# Side-chain recognition between a minibinder and a DjlA domain protein

The target is the co-chaperone DjlA N-terminal domain-containing protein of Oleiphilus sp. HI0043.

Target sequence: MIQRLIAKITQSNQDQALSETDISTVATALLIEVINADHKQTESEWLVLQEHCASAFQLSISDTDALIREARELSRSATSLWEHTDLINKKFDSDSKYRLILAMWKIAYADSDIDRYEEHLIRKVSDLIYIPHTLFIKAKHEASNI

Starting binder sequence: SRRRRDERRAKIFARLQRIYAKQGNLKDIIIVYERAARVIKDPEVAARILQAYEEAKREYARRNQ

The predicted pose of the binder on its target:
Amino acid sequence: MIQRLIAKITQSNQDQALSETDISTVATALLIEVINADHKQTESEWLVLQEHCASAFQLSISDTDALIREARELSRSATSLWEHTDLINKKFDSDSKYRLILAMWKIAYADSDIDRYEEHLIRKVSDLIYIPHTLFIKAKHEASNI
Amino acid sequence: SRRRRDERRAKIFARLQRIYAKQGNLKDIIIVYERAARVIKDPEVAARILQAYEEAKREYARRNQ
Repeated sequence: MIQRLIAKITQSNQDQALSETDISTVATALLIEVINADHKQTESEWLVLQEHCASAFQLSISDTDALIREARELSRSATSLWEHTDLINKKFDSDSKYRLILAMWKIAYADSDIDRYEEHLIRKVSDLIYIPHTLFIKAKHEASNI
Repeated sequence: SRRRRDERRAKIFARLQRIYAKQGNLKDIIIVYERAARVIKDPEVAARILQAYEEAKREYARRNQ
């Protein structure tokens, strides 16, 4: 599904702009999946998401709000995690992938202890984007110290 | 606890302030403080957020001199 969506986008100058927005949107949609995995969605989780978007994508508040709106819609319509991870694998380098997994852990730690569903989701994404277990654990420890 | 929650949120708001100060966007610095003022209830934590806001404004002013 993600590949079909991206294939439709790759054809013009507007396709290039949409493709760059789509990678940010897809990464943000994965982070929203972590927020949604917790039955208690809290302000702190959304604030951590805002921080990540501002720093990782160098966005103002208004651009961050727009990105989150698009990503929430993408997250609602997605049928599986692997729809998003294929584009991440094509577009993100190792450091960007690590920062994404770190952001997932930061969201999970925002107001509460990690629950089983959040950890399972972060592990599935890590496997799909080829983050080794040592870095998965390193990111977890780094996030818990913030 | 509510106090620990307010302290965690205050740390996030302070980091956001520094990000937007580096971007040179005064509007976003103000919006972050307004959001923090609505959310943070503990008076000591609120004072720290006000201090972070004032520091971000001073950094913005220096960058635009």

All structures here are computed, and the effect of each substitution is inferred from those models rather than measured.

1. The first trial applies N25D/R35K to the starting binder, the initial template. Binder N25, in a loop, grazes target S60, while R35, on helix 2, forms a salt bridge with target D65. The variant ranks far worse and is discarded. It cannot be placed reliably on the target. Lysine keeps the charge but lacks arginine's reach and forked hydrogen-bonding group, which may matter, although the new loop charge could also be responsible.

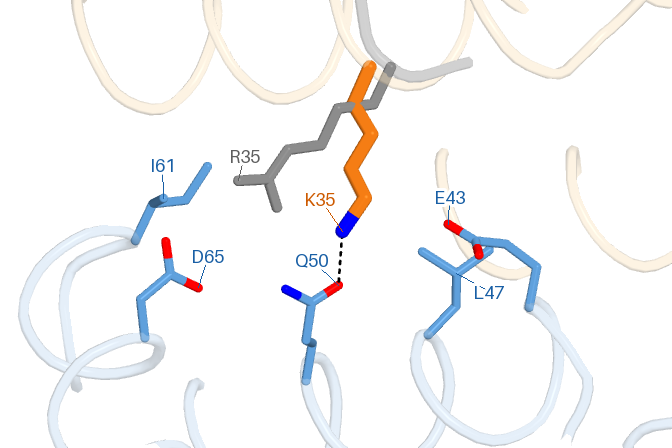
R35K near target E43, L47, Q50, I61 and D65, with the old side chain gray, the new one orange and target residues blue. Here and below, any dashes link polar atoms that lie close in one sampled model; the discussion ignores those that don't recur across predictions.

2. R5L/R8Y/F13L alters binder helix 1, where R5 brushes target D111, R8 hydrogen-bonds to the backbone of target Y109 and A110, and F13 rests on target L47. The ranking drops sharply, so the template stands. No dependable binding mode emerges. Two positive charges and the ring at position 13 disappear together, and their effects cannot be separated.

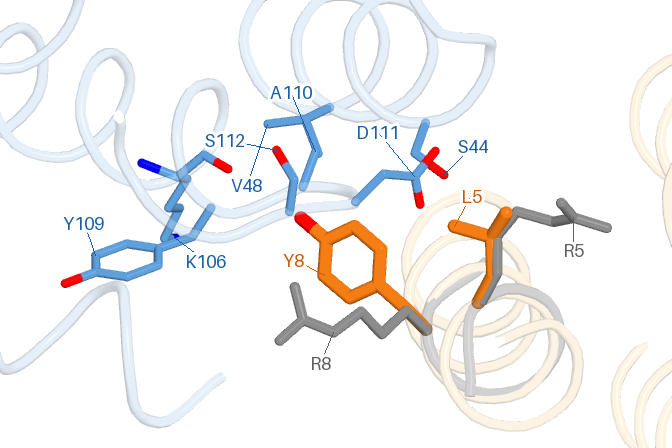
R8Y and R5L, laid onto the template's pose, near target Y109, A110, D111 and S112.

3. F13Y adds a hydroxyl to the binder ring that lies against target L47. This design ranks better and becomes the template. Y13 keeps the same contact and gains no evident hydrogen bond, so the contacts do not explain the improvement. Tyrosine may suit a partly exposed site, covering the leucine while offering a polar tip to water.

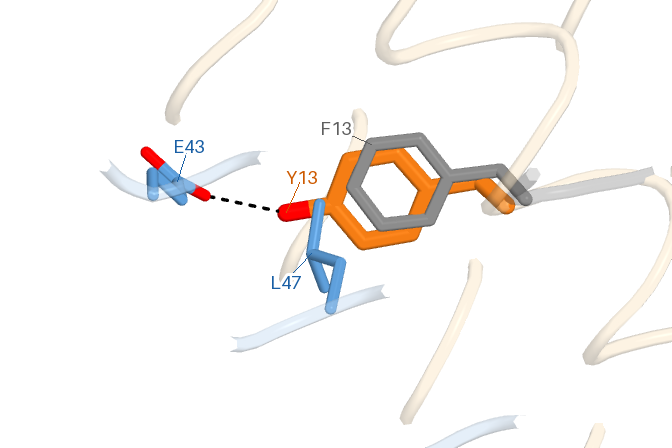
F13Y beside target E43 and L47.

4. Next comes R8I/N25H/R35F. In the current template, binder R8 touches target D111 and hydrogen-bonds to S112, N25 skims target S60, and R35 pairs with target D65. The result ranks far worse and is set aside. Its position on the target is uncertain. Phenylalanine cannot form a salt bridge, a plausible cause, though the other substitutions may contribute.

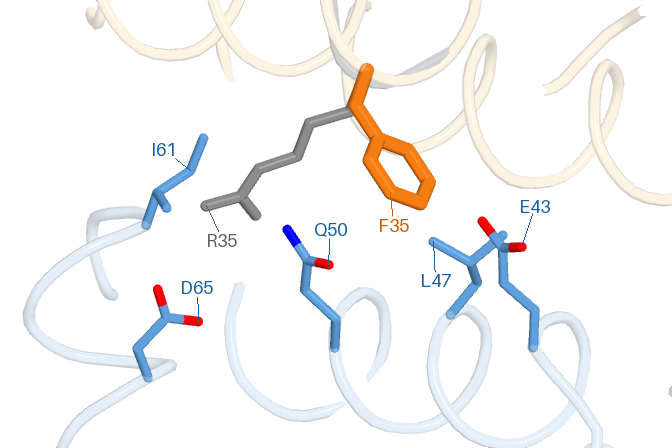
R35F, laid onto the template's pose, near target L47, Q50, I61 and D65.

5. R8M/I12K/Y13A changes binder R8, which meets target D111 and S112, along with I12, seated against target S44, L47 and V48, and Y13, which covers target L47. Ranking far worse, the variant leaves the template in place. The model finds no trustworthy arrangement. Putting a charge against leucine and valine while removing the neighbouring ring probably spoils a hydrophobic patch, but no single substitution can be blamed.

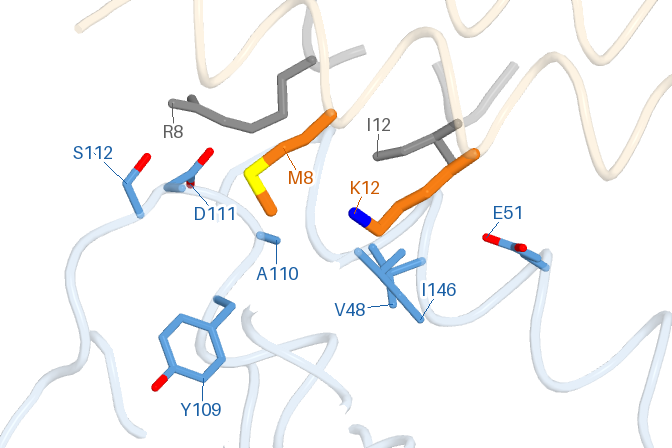
I12K and R8M near target V48, E51, A110, D111 and S112.

6. Q23R replaces a glutamine on binder helix 1 that hydrogen-bonds to the backbone of target L59. It ranks far worse and is not kept. R23 bonds to the backbone of target A54 and L59 and lies along Q58. Binder Y20 gains a backbone bond to target L59 and binder D28 a contact with target S60, but binder I19 and Y20 both leave target A54. That lost packing may outweigh the added bonds, though the contacts give no firm explanation.

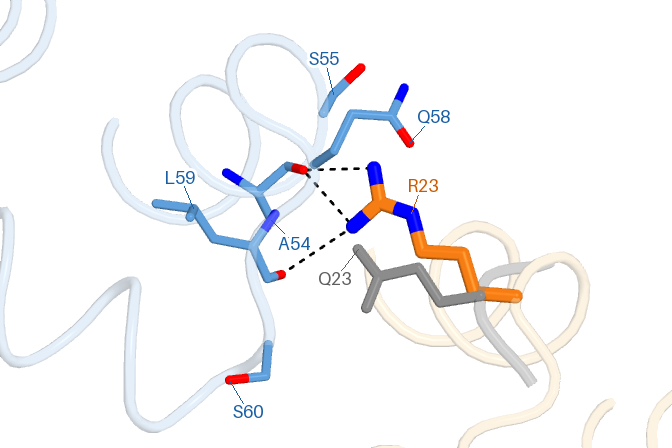
Q23R beside target A54, S55, Q58, L59 and S60.

7. R35Y exchanges the binder's salt-bridge partner for target D65 for an aromatic residue. On its own, this substitution ranks far worse, and the template keeps R35. No credible complex is predicted. Tyrosine can donate a hydrogen bond but offers neither positive charge nor a long flexible chain. The arginine therefore seems to be an anchor, which would also fit trials 1 and 4.

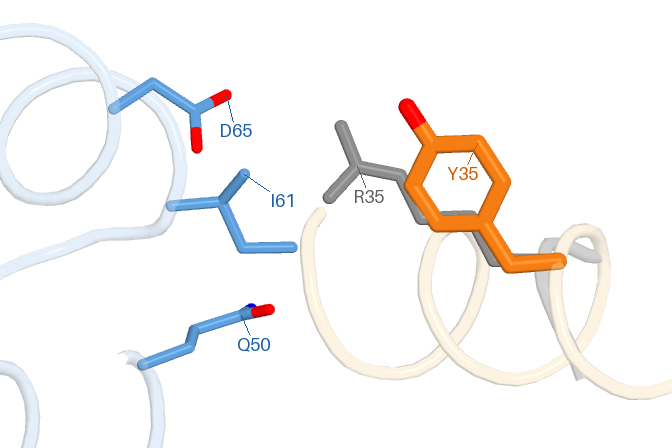
R35Y, laid onto the template's pose, near target Q50, I61 and D65.

8. I31V shortens a side chain on binder helix 2 that contacts target I61. The ranking is essentially unchanged, and I31 stays. Valine still reaches target I61, suggesting that either branched hydrophobic residue serves and that isoleucine's extra carbon adds little.

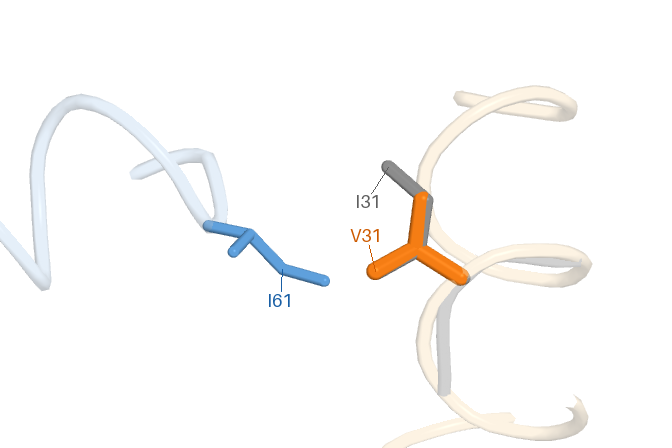
I31V beside target I61.

9. R9L/Q23R/Q51R touches all three binder helices. R9 now only grazes target E43 and S44, Q23 bonds to the backbone of target L59, and binder Q51, on helix 3, has no stable contact. The combination ranks better and is carried forward whole. L9 settles against target E43 and S44, while R51 stays off the interface. R23 bonds to target Q58 and the backbone of A54 and L59. Binder Y20 gains backbone bonds to target L59 and I61, binder D28 meets target S60, and binder I19 leaves target A54. Unlike in trial 6, Y20 retains its contact with target A54. Since Q23R alone ranked far worse, the gain appears to need at least one companion, perhaps the closer packing of L9.

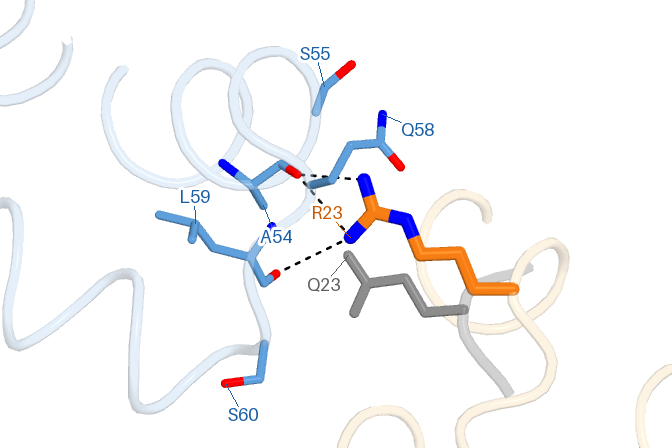
Q23R among target A54, S55, Q58, L59 and S60.

10. In L16F/R23Q/R35A, the binder residues replaced are L16, which leans on target E51, R23, which bonds to target A54, Q58 and L59, and R35, paired with target D65. This variant ranks far worse and is dropped. Its placement is unreliable. Alanine cannot reach the aspartate, so loss of the salt bridge is a likely cause, and little can be learned about F16.

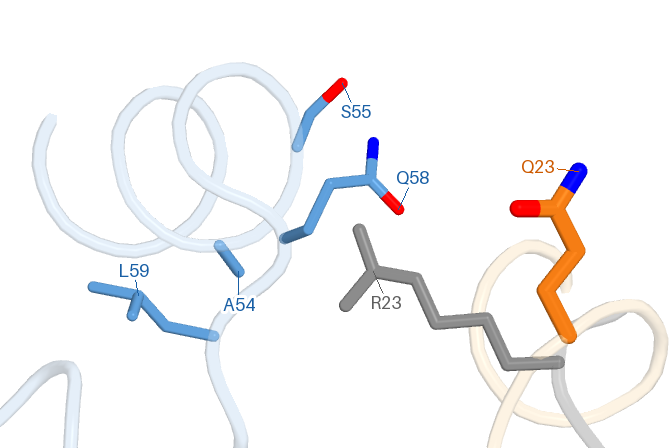
R23Q, laid onto the template's pose, near target A54, S55, Q58 and L59.

11. R8A/L16Y trims binder R8, now only loosely touching target S44 and A110 to S112, and enlarges L16, which contacts target E51. The design ranks about level with the template, which is retained. A8 still brushes target S44 and A110, and Y16 spreads across target L47, Q50, E51, A54 and I61. There is evidently room for a ring, but wider contact brings no net gain, unless it offsets a cost of losing R8.

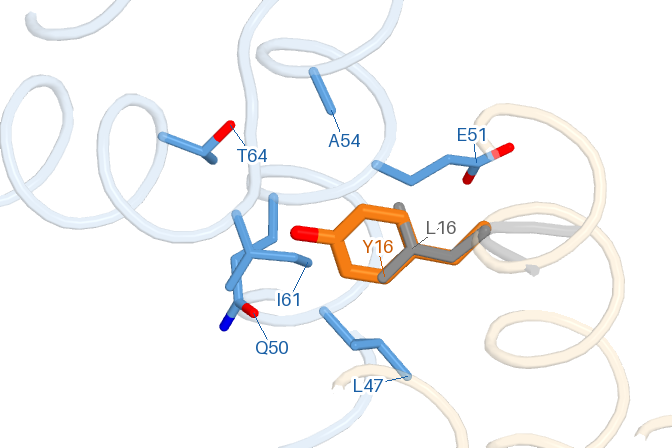
L16Y amid target L47, Q50, E51, A54, I61 and T64.

12. L9K/Y13F/R23Q alters binder L9, against target E43 and S44, Y13, against target L47, and R23, bonded to target A54, Q58 and L59. It ranks far worse, and none of it is adopted. K9 forms a salt bridge with target E43 and touches L47, F13 keeps the ring contact, and Q23 bonds only to target L59. Binder I19 regains target A54, but binder Y20 loses its backbone bonds. The new, probably exposed, ion pair does not make up for undoing earlier changes, whose separate costs are unresolved.

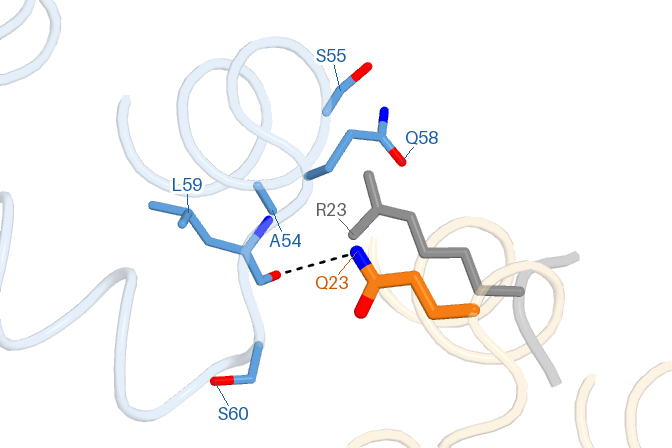
R23Q near target A54, S55, Q58, L59 and S60.

13. R8L/D28Q/I31V combines changes at binder R8, lightly touching target S44 and A110 to S112, I31, against target I61, and D28, which contacts target S60 and I61 and bonds to the I61 backbone. The ranking is far worse, so the template is unchanged. No reliable pose results. I31V was tolerated earlier, as was removing R8 in trial 11, so suspicion falls on D28Q. A short carboxylate is well suited to accepting a backbone hydrogen bond, and the longer, neutral glutamine may miss it.

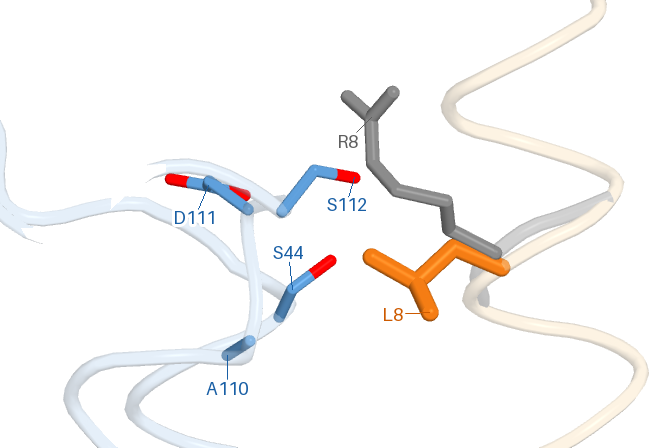
R8L, laid onto the template's pose, near target S44, A110, D111 and S112.

14. I31V is applied alone to the present template, where binder I31 still meets target I61. The two designs rank about the same, and isoleucine is retained. Valine again preserves the contact, making it an unlikely sole cause of the drop in trial 13.

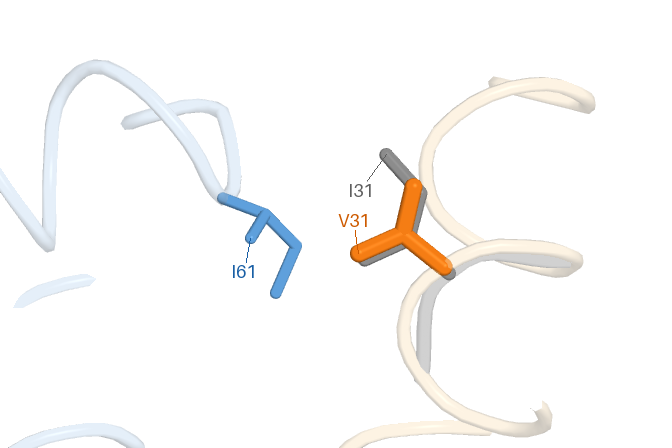
I31V next to target I61.

15. Q17A/A37L changes one residue on binder helix 1 and one on helix 2, neither in lasting contact with the target. The pair ranks better and gives the new template. Neither new residue joins the interface. Binder R23 even loses its hydrogen bond to target Q58, and binder D28 its contact with target S60, so the contacts do not account for the gain. Alanine favors helices and leucine could improve internal packing, so a steadier binder fold is one possibility.

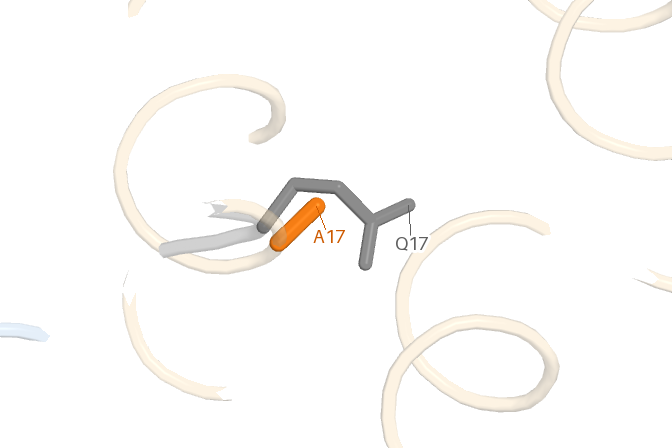
Q17A, with no target residue close enough to be drawn.

16. R15I/R23V/D28N replaces three charged binder residues. R15 forms a salt bridge with target E51, R23 bonds to the backbone of target A54 and L59, and D28 bonds to the backbone of target I61. The variant ranks far worse and is rejected. The model cannot settle on a pose. Isoleucine and valine cannot make these side-chain bonds, and asparagine is a weaker acceptor than aspartate, so any or all may contribute.

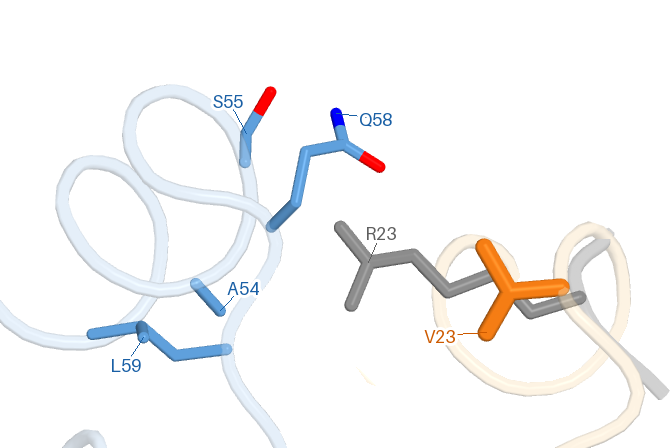
R23V, laid onto the template's pose, near target A54, S55, Q58 and L59.

17. R23Q restores the original glutamine where binder R23 bonds to the backbone of target A54 and L59 and lies along Q58. The ranking hardly moves, and R23 remains. Q23 keeps the bond to target L59, binder I19 recovers target A54, and binder Y20 gives up its bonds to the backbone of target L59 and I61. In this background the two arrangements seem comparable, which suggests that the drops in trials 10 and 12 owe more to their other substitutions.

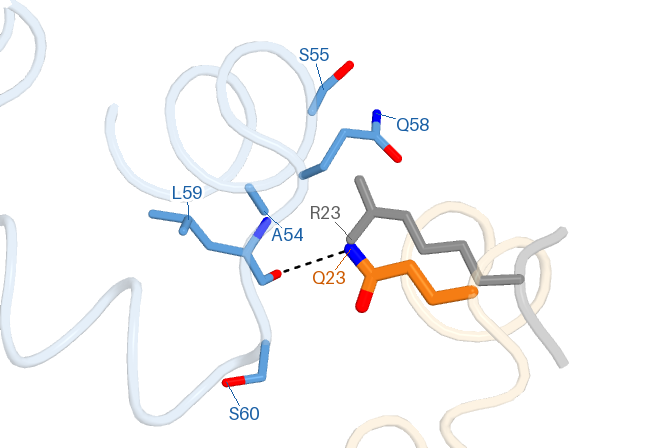
R23Q alongside target A54, S55, Q58, L59 and S60.

18. L16I/V32M/R35Q alters binder L16, against target Q50 and E51, V32, just reaching target I61, and R35, which touches target I61 and pairs with D65. It ranks far worse, and the template holds. No convincing placement is found. Neutral glutamine cannot sustain the salt bridge, consistent with the other losses at position 35, although the reshaped side chains at 16 and 32 may add to the effect.

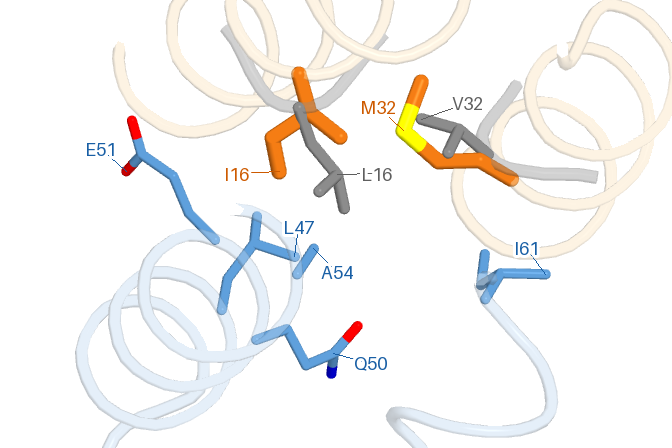
L16I and V32M, laid onto the template's pose, near target L47, Q50, E51, A54 and I61.

The best design overall comes from trial 15 and carries R9L/F13Y/Q17A/Q23R/A37L/Q51R. It ranks far better than the start, and its interface is predicted with confidence.

Final binder sequence: SRRRRDERLAKIYARLARIYAKRGNLKDIIIVYERALRVIKDPEVAARILRAYEEAKREYARRNQ

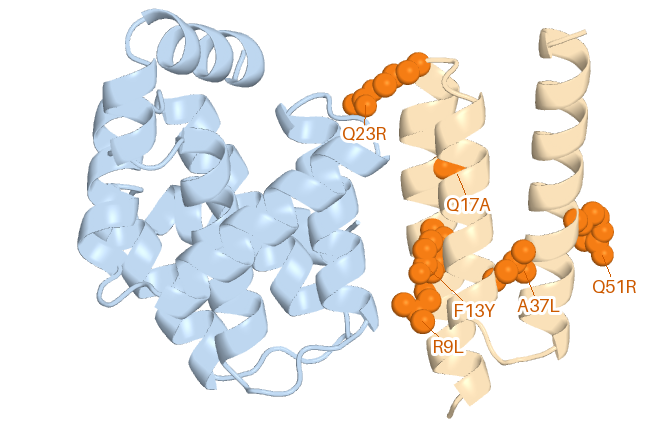
The final complex, with the target pale blue, the binder pale orange and side chains that differ from the start as orange spheres.

The predictions favor a binder that covers the target's exposed hydrophobic residues and borders them with well-placed polar groups. On binder helix 1, L9, I12 and Y13 cover target E43, S44, L47 and V48, with tyrosine preferred to phenylalanine at 13. Binder L16 and I19 lie against target E51, which pairs with binder R15. Position 16 also accepts tyrosine, at least alongside R8A.

Around the target's Q58 to S60 loop, the favored designs satisfy backbone groups. Binder Y20 bonds to target L59 and I61, and binder D28 to target I61. Position 23 suits a long hydrogen-bond donor, either glutamine or, in the right background, arginine. On helix 2, isoleucine or valine at 31 covers target I61, and arginine at 35, paired with target D65, is the best-supported requirement.

The predictions argue most clearly against replacing binder R35. With less certainty, since these changes never came alone, they disfavor lysine at 9 or 12, loss of the ring at 13, and replacement of R15 or D28. Added contacts do not by themselves improve a design, and positions away from the interface can.